# Mutating a nanobody against an Acinetobacter OmpA-like domain-containing protein

Target sequence: MIPVNFRLNTQFSLNQAEQQIIDAVLKNRIIEFESGSAILAASGVQILDEMAVVLKRVRGKKVKILGHTDSSGDADKNIILSQQRADAVKTYLIHKNIPAESLSTEGLGSNKPVADNTTSEGRKKNRRIEFEVL

Starting nanobody, numbered sequentially along the chain: QVQLQESGGGLVQPGGSLRLSCAASGFTFKDYSMRWYRQAPGEEREFVAFIGRKPSLKNYADSVKGRFTISRDNGKNTLYLQMNSLKPEDTAVYFCVADSKDGNESWGQGTQVTVSS

Here is the predicted structure of the unmutated complex.
């Protein structure tokens, strides 16, 4: 039973709740691709199978799929790669019966780092896919 | 002040062609990678095409590959989208977008493309 009478003492946004559910699927995992490509690795496919289940439960919300790279190499090629990776994620989710009209994509290249690009560990964290409820 | 002005939209029959232009001013156009996005009523904005600062670096959404061609003329500060074999599902407002190296995007006002018999 979901407690419907438990309204928080703080303000609460439906997009925030849906975003938290989506974020919980990713947790600390990274959707991985084969090196230098937009081909999903097996571990990435597993995460997307879980994401598809959750996306069906957030019912009718629009979701933006954001692709990111680290800062290695050419910035324009990184934008292309990140866009292609976001598109591959969208294509996979459509095959899992997520409505195409509920999904959009944007490749951001290396423009929005979340970690230190000068370390191997930071670059791995920057090579990521994010999901944003709109 | 980045300014982007799209033009060339209109009504066209299925199978027809249009060429969109985006006039850029207020920045050094050749130093920016550029994109086209589109938005149909009730839908989110959808990526259409990308062109790098090196014009040979191009990428397209699968839905437009082989039908649309992105190009740029750095001497005229203008971005183009040649749209061939147009379909009703291509109906949308088309936006020109300049990518900043600081991660801030600049968007035009959009031009309407309607594909209808």
């Amino acid at each position: 039973m979901i407690p419907v009478n438990f309204r928080l003492n703080t303000q609460f946004s439906l997009n925030q709740a849906e975003q938290q559910i989506i974020d919980a699927v990713l947790k600390n995992r990274i959707i991985e691709f084969e090196s230098g490509s937009a081909i999903l690795a097996a571990s990435g496919v597993q995460i997307l199978d879980e994401m598809a289940v959750v996306l069906k439960r957030v019912r009718g919300k629009k979701v933006k799929i954001l692709g990111h790279t680290d800062s290695s190499g050419d910035a324009d090629k990184n934008i292309i790669l990140s866009q292609q990776r976001a598109d591959a994620v969208k294509t996979y989710l459509i095959h899992k019966n997520i409505p195409a009209e509920s999904l959009s994509t944007e490749g951001l290249g290396s423009n929005k780092p979340v970690a230190d690009n000068t370390t191997s560990e930071g670059r791995k964290k920057n090579r990521r896919i994010e999901f944003e409820v709109l | 002040q980045v300014q982007l002005q799209e033009s060339g939209g209109g009504l066209v029959q299925p199978g027809g062609s249009l060429r969109l232009s985006c006039a850029a001013s207020g920045f050094t156009f050749k130093d920016y990678s550029m994109r086209w996005y589109r938005q149909a009523p009730g839908e989110e904005r959808e990526f259409v095409a990308f062109i790098g600062r090196k014009p040979s670096l191009k990428n397209y959404a699968d839905s437009v590959k082989g039908r649309f061609t992105i190009s740029r003329d750095n001497g005229k500060n203008t971005l183009y989208l040649q749209m061939n074999s147009l379909k009703p599902e291509d109906t949308a407002v088309y936006f020109c977008v300049a990518d900043s190296k600081d991660g801030n995007e600049s968007w035009g006002q959009g031009t309407q493309v309607t594909v209808s018999s």

All structures and effects on binding here are computed, and none has been tested experimentally.

## Round 1: G52Y

Q: How does predicted binding shift, if at all, with G52Y?

A: It shifts sharply downward. G52 in the binder's CDR2 only grazes target D76, and the tyrosine variant has no reliable placement on the target. There may be too little room for a ring here.

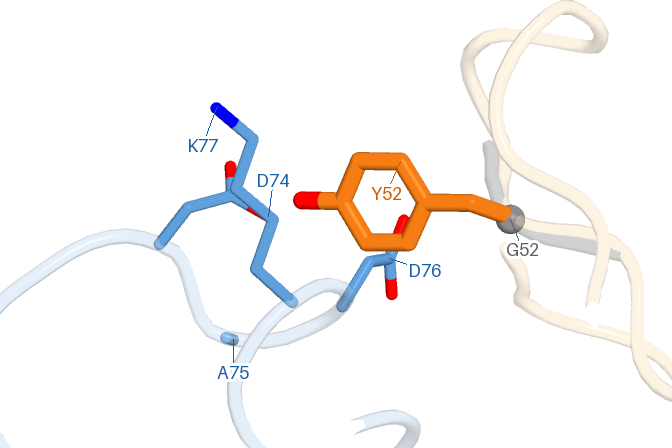
G52Y overlaid on the earlier pose near target D74, A75, D76 and K77, with the old residue gray, the new orange and the target blue. Here and below, any dashes link polar atoms that lie close in one sampled model; a bond that most other predictions lack is treated as absent in the text.

## Round 2: R35L+S56D

Q: Is R35L+S56D predicted to reinforce the interaction?

A: No, it is likely to undermine it severely. Binder R35 in CDR1 hydrogen-bonds to the backbone of target G107, while S56 in CDR2 makes no lasting contact. The variant finds no convincing fit. Leucine's side chain cannot form that bond, a plausible but unisolated cause.

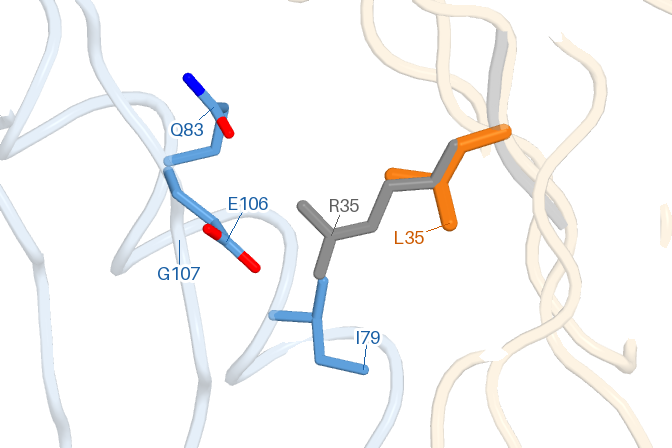
R35L overlaid on the earlier pose, with target I79, Q83, E106 and G107.

## Round 3: F50L+R53G

Q: What does F50L+R53G do to predicted affinity?

A: It greatly reduces it. In the binder's CDR2, F50 rests against target D76, I79 and I80, and R53 holds D76 through a salt bridge and a backbone hydrogen bond. With both the ring and the charge removed, no dependable complex emerges.

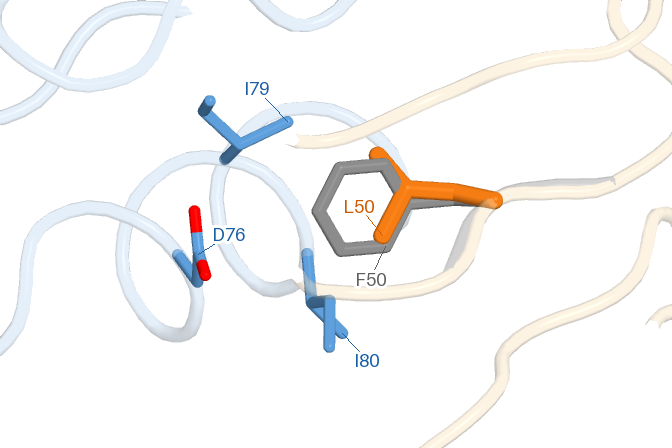
F50L overlaid on the earlier pose, with target D76, I79 and I80.

## Round 4: K58L+D99L

Q: Is the computed effect of K58L+D99L on affinity positive, negative or null?

A: Positive, and this variant replaces the starting design as the incumbent. Binder position 58 in CDR2 skims target I80 either way. In CDR3, D99 hardly reaches target I79, whereas L99 packs against it. Leucine probably suits that nonpolar neighbor better than a carboxylate does, though this round cannot separate the mutations.

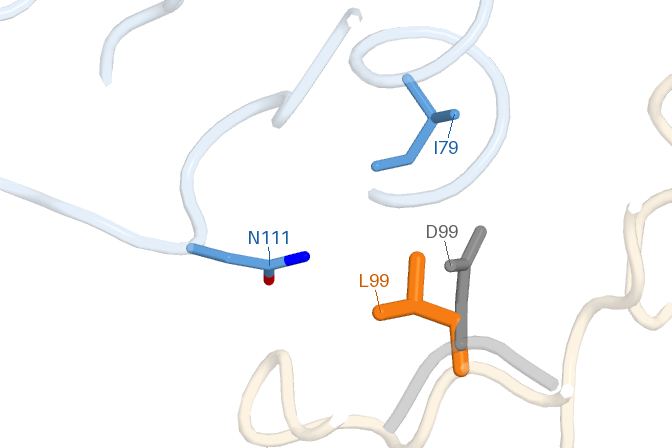
D99L with target I79 and N111.

## Round 5: N59F

Q: Suppose N59F is introduced. What happens to binding?

A: Predicted binding decreases. N59 in the binder's CDR2 lies against target I80, and phenylalanine extends the contact to Q83 and Q84. Those glutamines may prefer a partner that can hydrogen-bond, as N59 does with Q84 in the starting design.

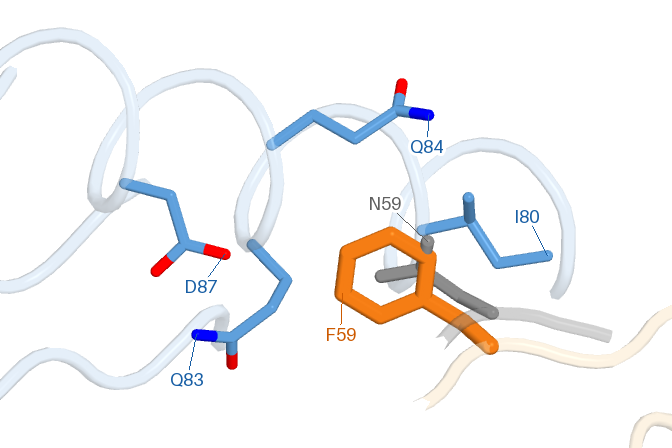
N59F with target I80, Q83, Q84 and D87.

## Round 6: S33R+R53H

Q: Which way, if any, does S33R+R53H move modeled binding?

A: Far downward. Binder S33 in CDR1 brushes target D76, the salt-bridge partner of binder R53, and the variant cannot be placed with confidence. Histidine is shorter than arginine and mostly neutral, and a new arginine at 33 apparently fails to compensate.

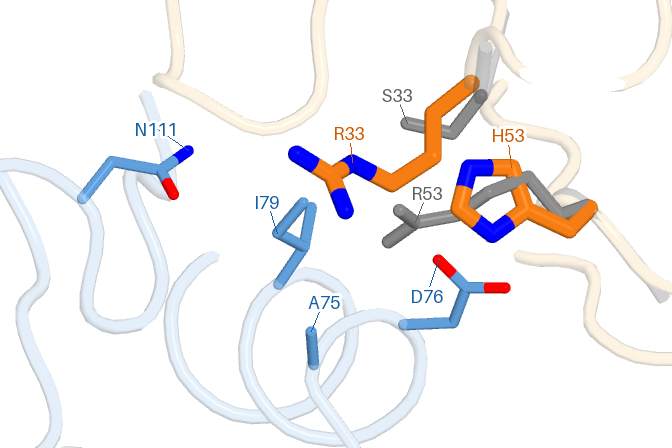
S33R+R53H with target A75, D76, I79 and N111.

## Round 7: L57P

Q: Is L57P expected to strengthen the interaction?

A: No, it is expected to weaken it greatly. Binder L57 leans on target K77, and the proline variant has no clear docking position. Proline restricts the backbone and lacks an amide hydrogen, so it may distort CDR2.

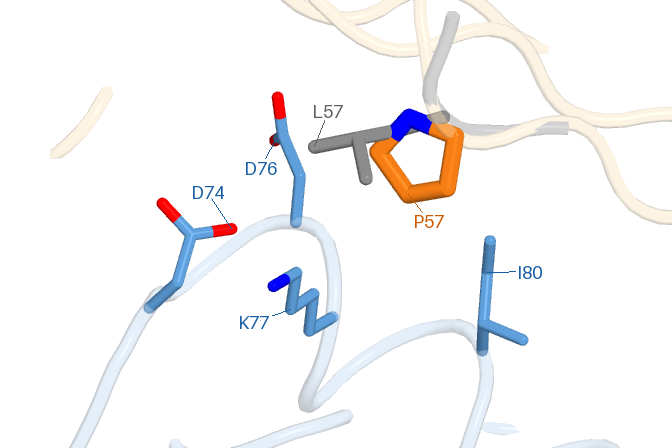
L57P with target D74, D76, K77 and I80.

## Round 8: L99T

Q: How does L99T affect predicted affinity?

A: It reduces it. Binder L99 packs against target I79, while threonine merely grazes target N111. Binder G42 also loses its backbone hydrogen bond to target K62, and E44 its packing there. Like aspartate, threonine seems too short or polar for I79.

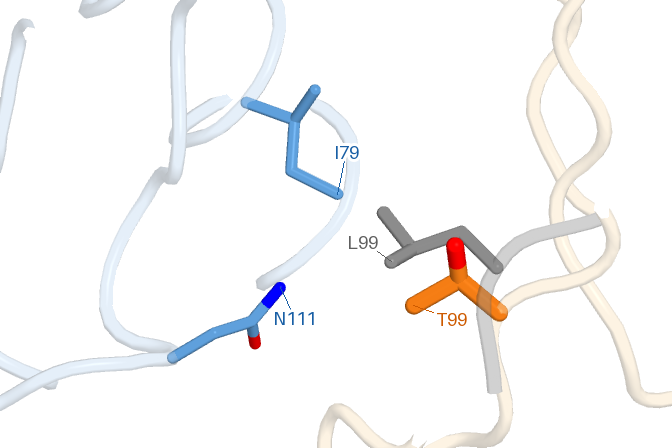
L99T with target I79 and N111.

## Round 9: L58K

Q: Is the modeled effect of L58K positive, negative or null?

A: Positive, giving a new incumbent that retains only D99L. Binder position 58 still only skims target I80, so its own contacts do not explain the gain. Elsewhere, framework residues Y37 and F47 now pack against target E106, with Y37 adding a hydrogen bond, while binder G42 and E44 lose their contacts with target K62. The reversion shows that D99L is beneficial without K58L.

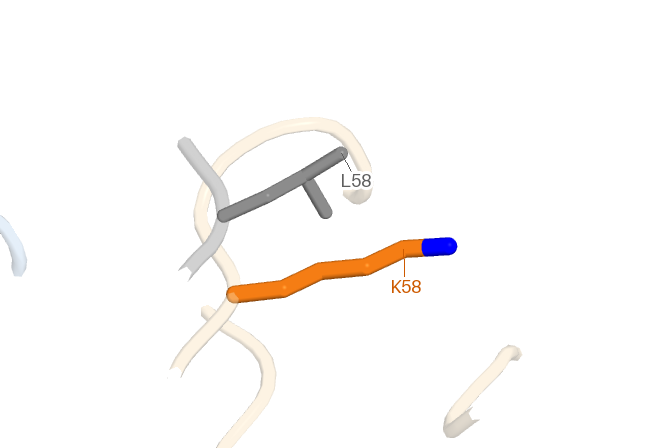
L58K, with no target residue close enough to draw.

## Round 10: N104D

Q: If N104D is introduced, what happens to binding?

A: Predicted binding stays about the same, and the incumbent stands. Neither asparagine nor aspartate at this CDR3 position keeps in contact with the target, which may be why the added charge matters little.

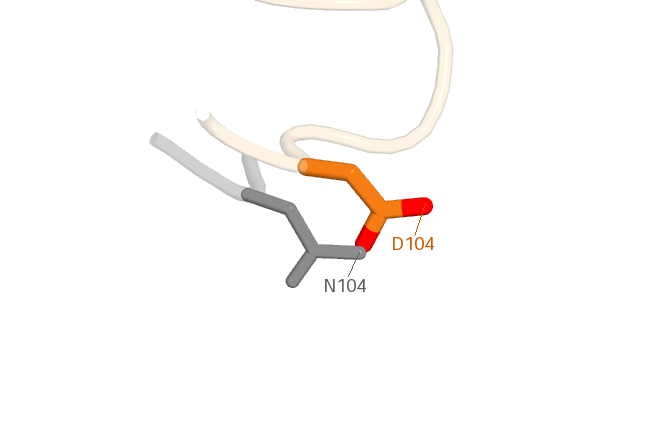
N104D, with no target residue within drawing range.

## Round 11: S33A+E105Q

Q: Does computed binding shift with S33A+E105Q?

A: It shifts downward. Binder position 33 brushes target D76 as before, and Q105 in CDR3 gains a faint touch on target E106. Binder F47 loses its packing on E106, and framework K65 its salt bridge to target D87. These indirect losses may explain the decline, but either mutation could cause them.

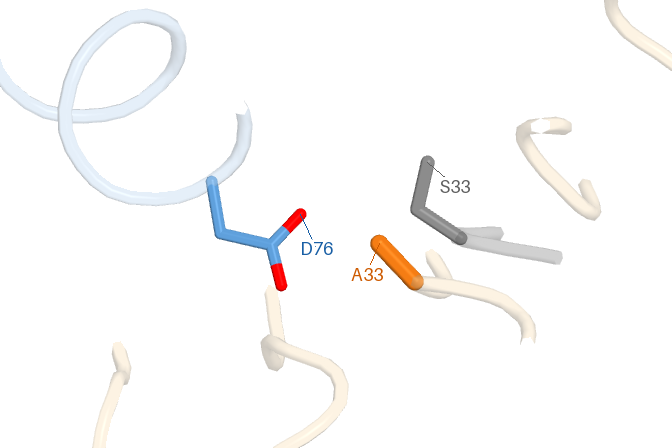
S33A with target D76.

## Round 12: K54R+G103D

Q: Is the interaction likely to be reinforced by K54R+G103D?

A: No, it is predicted to be badly undermined. Binder K54 lightly touches target D76, whereas R54 sits near the like-charged target K77. In CDR3, position 103 trades a glancing contact with target N111 for a salt bridge to K112. Repulsion, or the loss of glycine's flexibility, may outweigh that bridge.

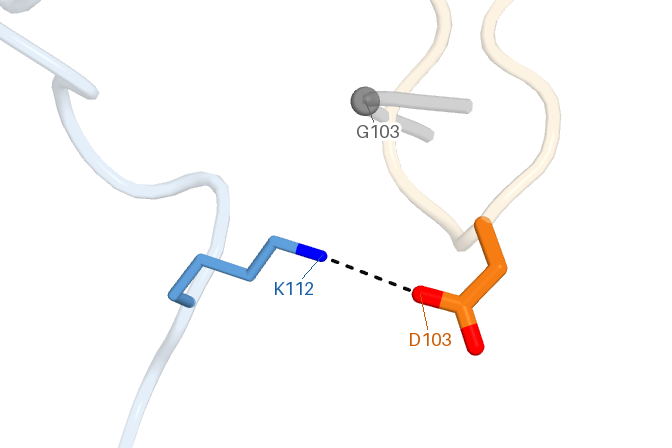
G103D with target K112, the earlier binder overlaid on the new pose.

## Round 13: F29L+E105Q

Q: What does F29L+E105Q do to modeled affinity?

A: It lowers it. Neither binder position holds a target contact before or after, yet binder F47 again parts from target E106, and binder K65 from target D87. The repeat of round 11 casts suspicion on the shared E105Q, although neither round tests it alone.

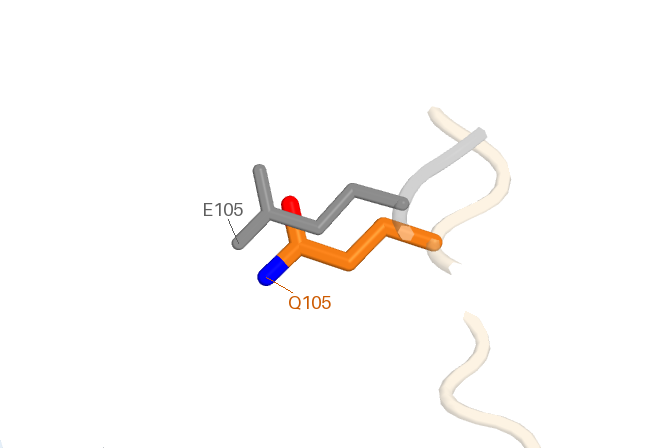
E105Q, with no target residue near enough to show.

## Round 14: L57Y+L99W

Q: Is the predicted effect of L57Y+L99W positive, negative or null?

A: Strongly negative. Binder Y57 keeps leucine's contacts with target K77 and I80 and adds D76. Binder W99 presses on target I79, L108 and N111, where the incumbent's L99 only grazes I79. The added contacts do not explain the loss; perhaps one or both rings disturb the surrounding fit.

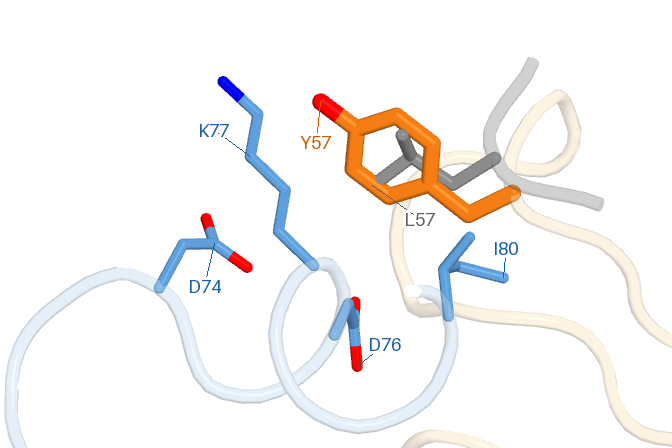
L57Y with target D74, D76, K77 and I80.

## Round 15: R53S+G103V

Q: What happens to binding once R53S+G103V is introduced?

A: Predicted binding decreases steeply, with no trustworthy bound arrangement. Serine cannot reproduce binder R53's salt bridge to target D76, and valine adds bulk where binder G103 skims target N111. All the variants lacking R53 fare very poorly, though each carries a second mutation.

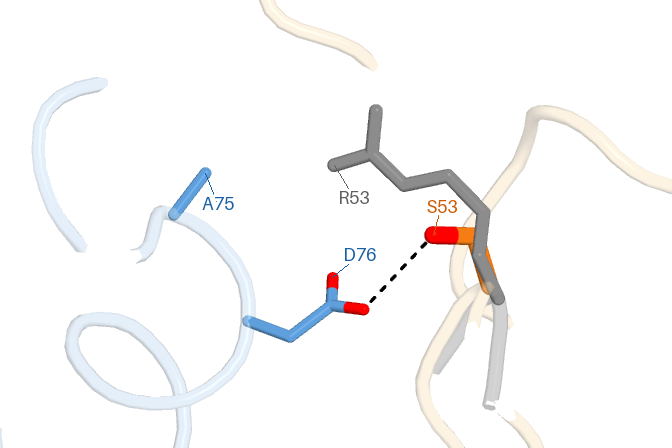
R53S with target A75 and D76.

## Round 16: S33T+F50Y

Q: How does modeled binding shift, if at all, with S33T+F50Y?

A: It falls a long way, and the binder's placement becomes uncertain. Threonine adds a methyl group beside target D76, and tyrosine adds a hydroxyl to the ring covering target D76, I79 and I80. This patch may be too snug for one or both additions.

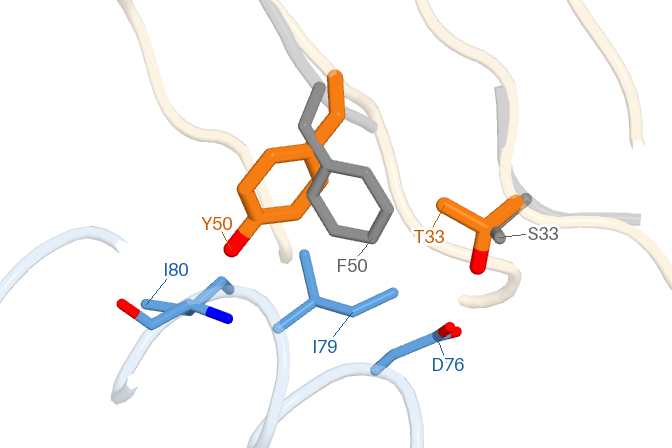
S33T+F50Y overlaid on the earlier pose, with target D76, I79 and I80.

## Round 17: K101Y+D102Q

Q: Is K101Y+D102Q expected to reinforce the interaction?

A: No, it is expected to weaken it markedly. Neither original CDR3 residue has a persistent target contact, and the only addition is binder Q102 brushing target N111. The contacts leave this result unexplained, though the loop's shape could be changing.

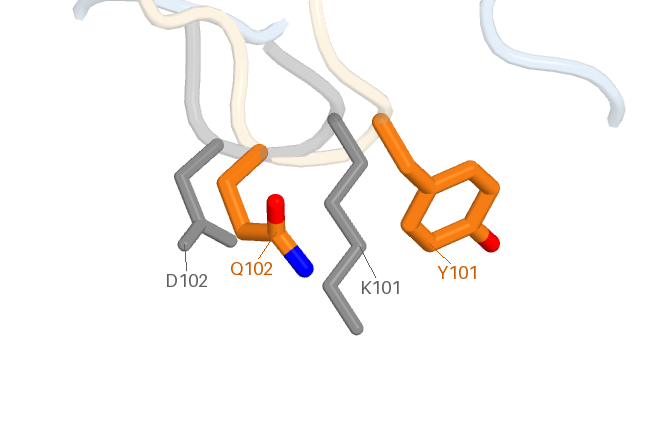
K101Y+D102Q, with no target residue close enough to draw.

## The final design

The best design is the incumbent from round 9. It differs from the start by D99L alone and is predicted to bind far better, with moderate confidence in its modeled interface.

Final sequence: QVQLQESGGGLVQPGGSLRLSCAASGFTFKDYSMRWYRQAPGEEREFVAFIGRKPSLKNYADSVKGRFTISRDNGKNTLYLQMNSLKPEDTAVYFCVALSKDGNESWGQGTQVTVSS

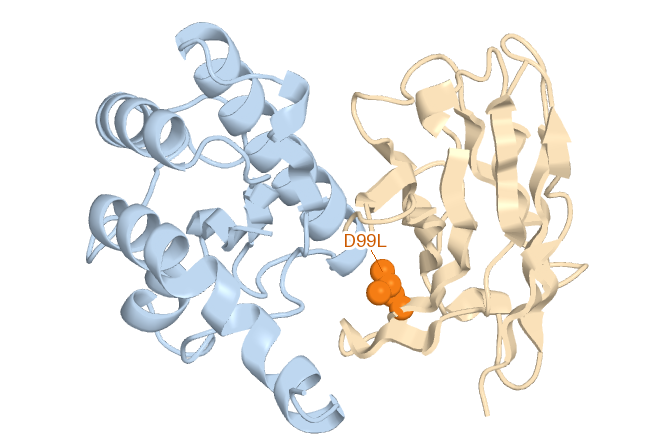
The final complex, with the target pale blue, the binder pale orange and the D99L side chain as orange spheres.

## What this target wants from a binder

The predictions favor a CDR2 fitted closely to the target helix that carries D76, I79 and I80. The binder supplies a positive R53 for D76, a plain aromatic F50 over the isoleucines and an aliphatic L57 against target K77 and I80. Its small, polar N59 hydrogen-bonds to the backbone of I80. At binder position 99, near I79, a medium-sized hydrophobic leucine does better than aspartate or threonine.

Around this core, the models favor polar partners. Binder R35 and Y37 engage target E106, with R35 also bonding to the G107 backbone, and binder F47 lies against target Q83 and E106. Framework E43 and K65 form salt bridges with target K62 and D87, respectively.

The predictions argue against proline at binder position 57, leucine at 58 and phenylalanine at 59. Less certainly, because the evidence comes from paired mutations, they discourage replacing S33, R35, F50, R53, G103 or E105. Bulk also calls for caution: tyrosine at 52 fares very poorly, as do rings at 57 and 99 together, even though that pair touches more of the target.